Editing a minibinder against an antibiotic biosynthesis monooxygenase

The target was an antibiotic biosynthesis monooxygenase from Actinomycetota, possibly one domain of the full protein. Its site consisted of a helical surface, the loop following it and a short piece of strand.

Target sequence: MLVVIARVKALPEKADELAGLLAPLAAASRGDQGCRSYEFYRDVEDPTLFCSVETWDSRADLDAHMGQSHTTDALGRLPGMVAGAPTIHAHEVSASTQVA

The starting design was a 77-residue minibinder: SKREKEIEKILESFPEGRELLKEIKKFPPKERRSIFKFLDSLLQSNPEFKRKVLSGDPLARKWFKEVPEIYINLKRQ

All structures and effects described here were computed rather than measured, with each outcome drawn from a comparison of predicted interfaces.

At the start, the binder's third helix lay against target Met66, Thr72, Asp73 and Leu75, and its fourth touched target Pro79. Its fifth helix stretched from the target loop containing Pro79 and Ala85 to the charged target residues Arg59 and Asp63.

The first candidate combined L42M, F49R and E66I, and was expected to be a weaker binder than the start. Binder Leu42 had rested on target Thr72 and Phe49 on target Pro79, while Glu66 only grazed the loop. The candidate could not be placed reliably. Trading a ring against proline for a charged side chain may have hurt, but that edit was not isolated.

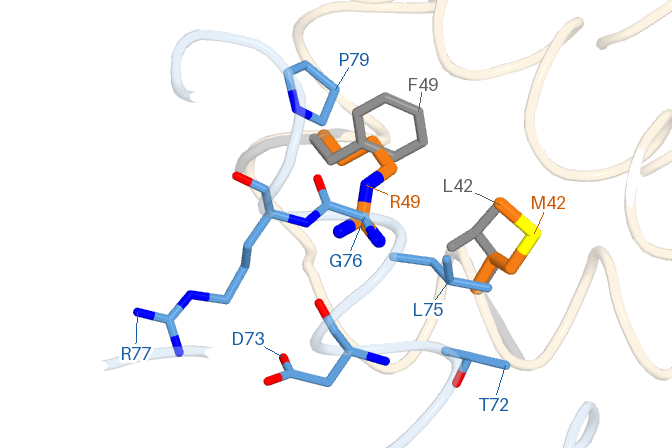
F49R and L42M laid onto the earlier pose near target Thr72, Leu75 and Pro79, with old side chains gray, new ones orange and target residues blue. Dashes in these pictures mark polar contacts in a single prediction; the description keeps to bonds found in a majority of the models.

Y71F was expected to leave affinity about unchanged. Either ring, projecting from the fifth helix, lay against target Met66, so the hydroxyl seemed to add little in this setting. The start remained the running best.

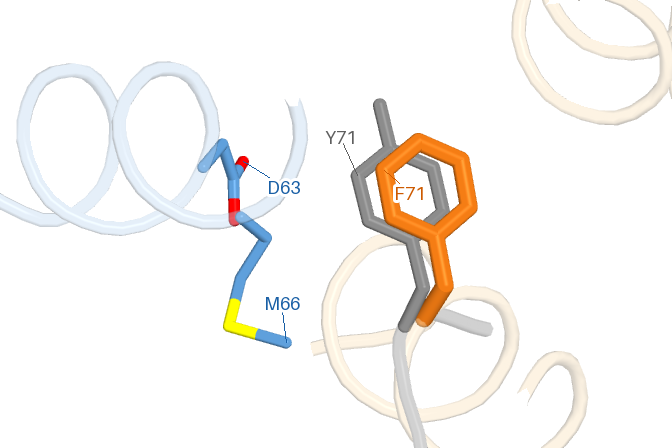
Y71F beside target Asp63 and Met66.

S13G was expected to enhance affinity and became the running best. This position in the binder's first helix made no lasting contact with the target as serine or glycine, so the contacts did not explain the gain.

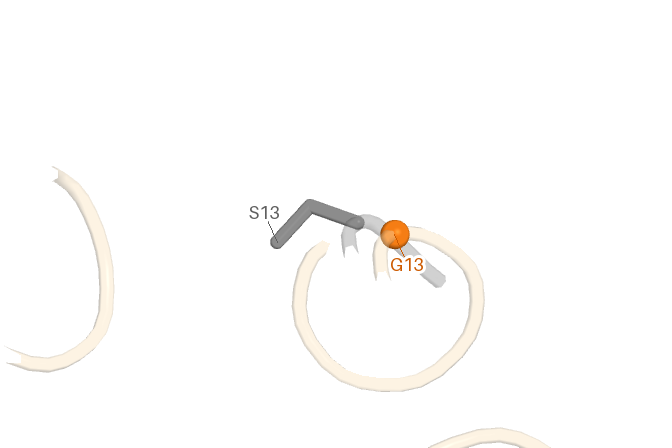
S13G, with no target residue close enough to be drawn.

With S45A, the design was expected to be a weaker binder, and the running best stood. Binder Ser45, in the third helix, had hydrogen bonded to target Thr72, whereas alanine, lacking a hydroxyl, only touched target Asp73. Binder Asn46 also moved its hydrogen bond from the backbone of target Thr72 to that of Gly76. Losing both bonds to Thr72 was a plausible cost here.

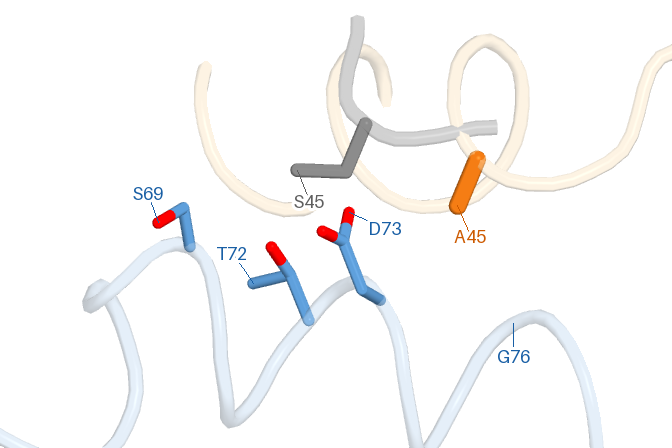
S45A near target Thr72, Asp73 and Gly76.

Together, P28S, W63Y and E69L were expected to reduce affinity greatly and were dropped. Binder Trp63, in the fifth helix, had hydrogen bonded to the backbone of target Leu75 and spread across the loop. The smaller tyrosine kept the bond but lost target Val82, Gly84 and Pro86, and binder Ser45 let go of target Thr72. The other two positions had no steady contact before or after, although that did not clear them of blame.

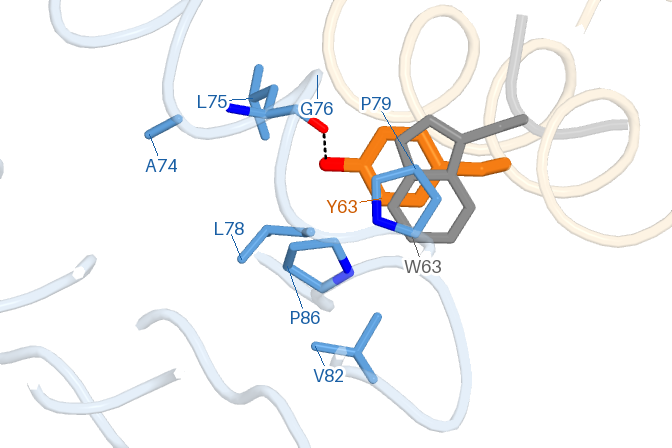
W63Y among target Leu75, Leu78, Pro79, Val82 and Pro86.

The next candidate carried Q44K, S45A and W63Y. It was expected to be a much stronger binder, and all three edits joined S13G in the running best. Binder Tyr63 kept the bond to target Leu75 and touched Leu78, Pro79, Gly84 and Ala85. Binder Ala45 and Leu42 both gained contact with target Gly76, whose lack of a side chain lets a helix approach closely. Binder position 44 still had no steady contact. Since two of these edits had appeared in losing candidates, the gain seemed to depend on the combination, and no single edit could take the credit.

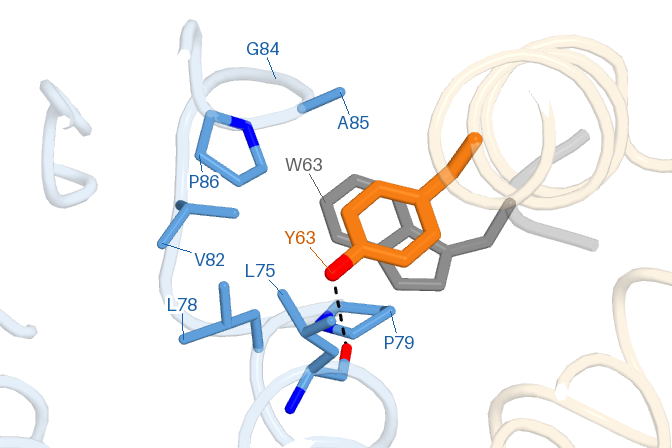
W63Y among target Leu75, Leu78, Pro79, Gly84 and Ala85.

L42M, V67Y and L74I gave what was expected to be a much weaker binder, and were not kept. Binder Leu42 and Val67 had both touched target Leu75, and binder Leu74 had nestled among target Arg59, Leu62, Asp63 and Met66. No dependable bound arrangement emerged. Tyrosine may have been too bulky for the valine's space, but any of the three could have contributed.

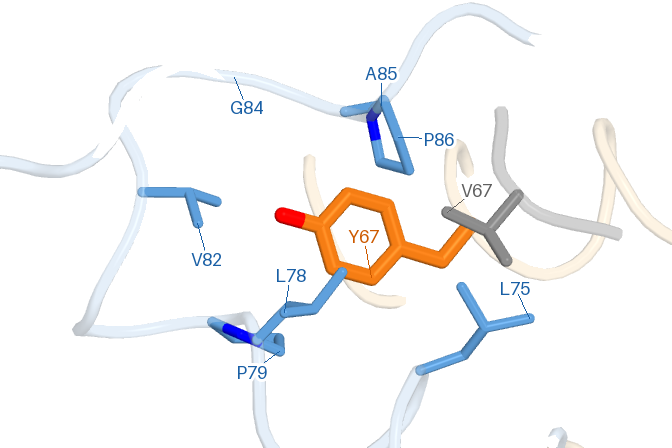
V67Y near target Leu75, Leu78 and Ala85.

Combining L42P, F49Y and K75E was expected to reduce affinity sharply, so the running best stayed. Binder Lys75 had formed a salt bridge with target Asp63, and glutamate put two negative charges together instead. Binder Pro42 lost the leucine's contact with target Leu75, while Tyr49 still met target Pro79. Charge repulsion and proline's tendency to disrupt helices were both likely causes.

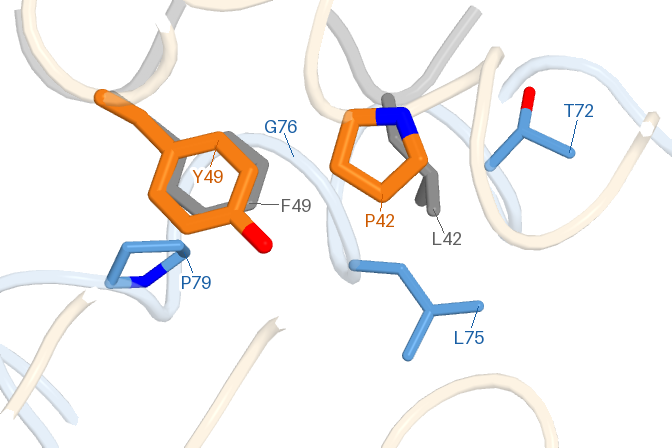
L42P and F49Y near target Thr72, Leu75, Gly76 and Pro79.

Y71F, now made on the updated running best, was expected to reduce affinity and was set aside. Both rings again touched target Met66, so the contacts did not show why an edit that had been neutral now carried a cost.

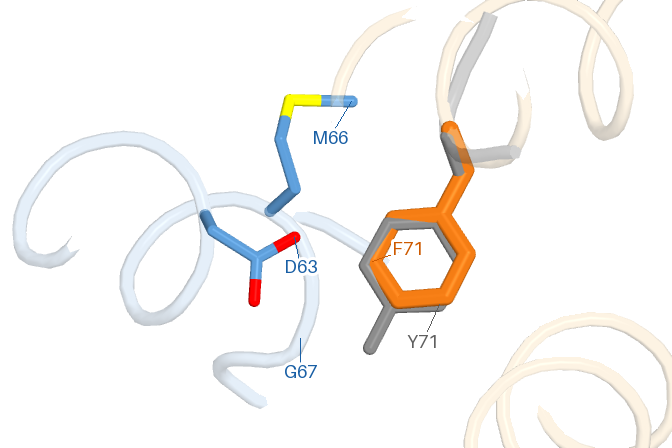
Y71F beside target Asp63, Met66 and Gly67.

The L74H candidate was expected to be a far weaker binder and was discarded. Near the end of the fifth helix, histidine gained a hydrogen bond to target Arg59 but gave up the leucine's contacts with Leu62, Asp63 and Met66. The neighboring salt bridge from binder Lys75 disappeared too. The new polar bond apparently could not replace that bridge and the leucine's nonpolar fit.

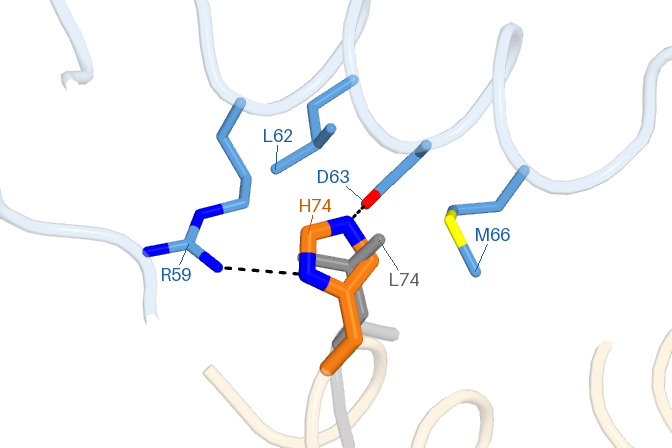
L74H among target Arg59, Leu62, Asp63 and Met66.

A45N, F49W and L74W were jointly expected to reduce affinity by a wide margin, and none was carried forward. Each enlarged a side chain already in contact with the target, at Asp73 and Gly76, at Pro79, and around Leu62, respectively. Crowding was a reasonable guess, but the modelled complex was too uncertain to reveal new contacts.

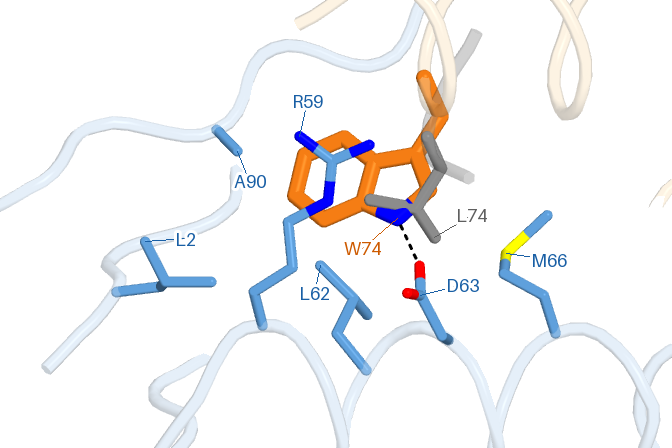
L74W near target Arg59, Leu62, Asp63 and Met66.

After S41G, the design was expected to be a stronger binder, and it became the running best. Binder Ser41, in the third helix, had leaned on target Thr72, which glycine hardly reached. Farther away, binder Lys75 added close contact with target Asp63, and binder Leu74 lost target Met66. Removing the side chain may have let the binder settle differently, although the contacts gave no clear explanation.

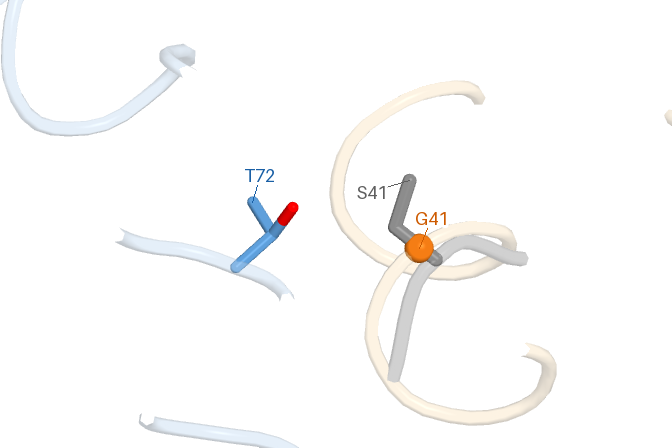
S41G beside target Thr72.

Y63I was expected to reduce affinity substantially and was not adopted. Isoleucine touched target Pro79, Val82 and Gly84, but lost the tyrosine's contacts with Leu78 and Ala85 and its bond to the Leu75 backbone. A short, branched side chain with no hydrogen bond donor seemed ill suited to that gap.

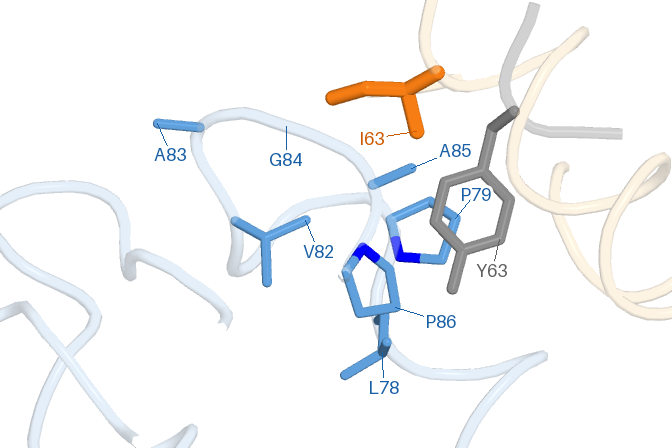
Y63I near target Leu78, Pro79, Val82 and Gly84.

With K75R, the candidate was expected to be a much weaker binder, so lysine stayed. Arginine preserved the positive charge but only brushed target Asp63, and the salt bridge vanished. Binder Leu74 also lost target Arg59 and Leu62 while regaining Met66. Side chain shape appeared to matter here as well as charge.

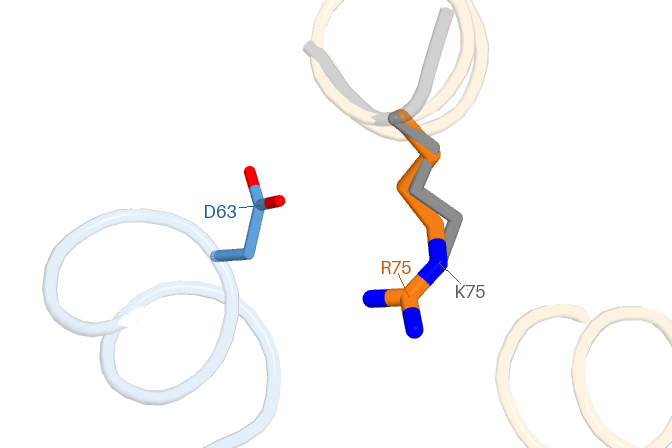
K75R beside target Asp63.

Y63F was expected to reduce affinity greatly, leaving the running best in place. Phenylalanine retained target Leu78, Pro79 and Ala85 and even added Val82 and Gly84, but could not bond to the Leu75 backbone. Because only a hydroxyl had been removed, this was good evidence that the bond mattered more than extra nonpolar contact.

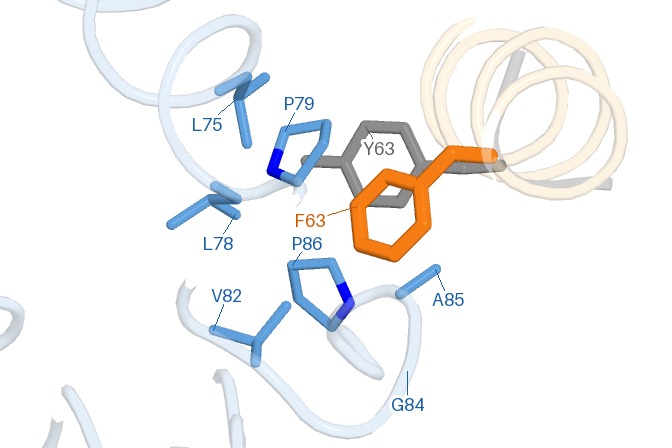
Y63F among target Leu75, Leu78, Pro79 and Ala85.

The Y63Q candidate was expected to be a far weaker binder and was rejected. Glutamine still touched target Pro79, but bonded to the backbone of Val82 instead of Leu75 and lost Leu78 and Ala85. The binder's third helix shed contacts as well. A hydrogen bond to a different partner, without the ring, was apparently no substitute.

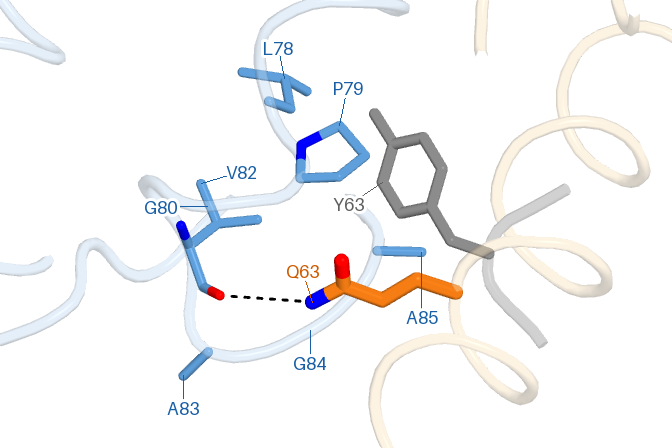
Y63Q near target Leu78, Pro79, Val82 and Ala85.

The best design overall carried S13G, S41G, Q44K, S45A and W63Y, and was expected to be a much stronger binder than the start, with a confidently predicted interface.

Final sequence: SKREKEIEKILEGFPEGRELLKEIKKFPPKERRSIFKFLDGLLKANPEFKRKVLSGDPLARKYFKEVPEIYINLKRQ

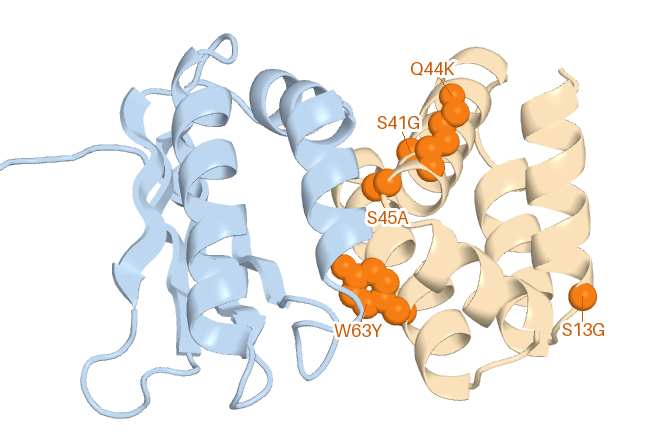
The final complex, with the target pale blue, the binder pale orange and side chains that differ from the start shown as orange spheres.

For this target, the predictions favored a ring at binder position 63 that could both cover target Leu78 and Pro79 and donate a hydrogen bond to the Leu75 backbone. Tyrosine and tryptophan each did so, though the bond alone did not guarantee a good outcome. At the other end of the site, they favored leucine at position 74 against target Arg59 and Leu62, and lysine at 75 paired with target Asp63. Binder Phe38, Leu42, Phe49, Val67, Ile70 and Tyr71 supplied the largely nonpolar surface over target Met66, Leu75, Pro79, Ala85 and Ile88.

Small residues suited the face opposite target Thr72 to Gly76, namely glycine at binder position 41 and, only alongside Q44K and W63Y, alanine at 45. Glycine at 13 helped for no visible reason. The predictions argued against removing the hydroxyl from binder Tyr63 or, in the later design, Tyr71, and against histidine at 74 or arginine at 75. On the less direct evidence of combined edits, they also disfavored an acid facing target Asp63, proline in the third helix and bulkier residues at established contacts.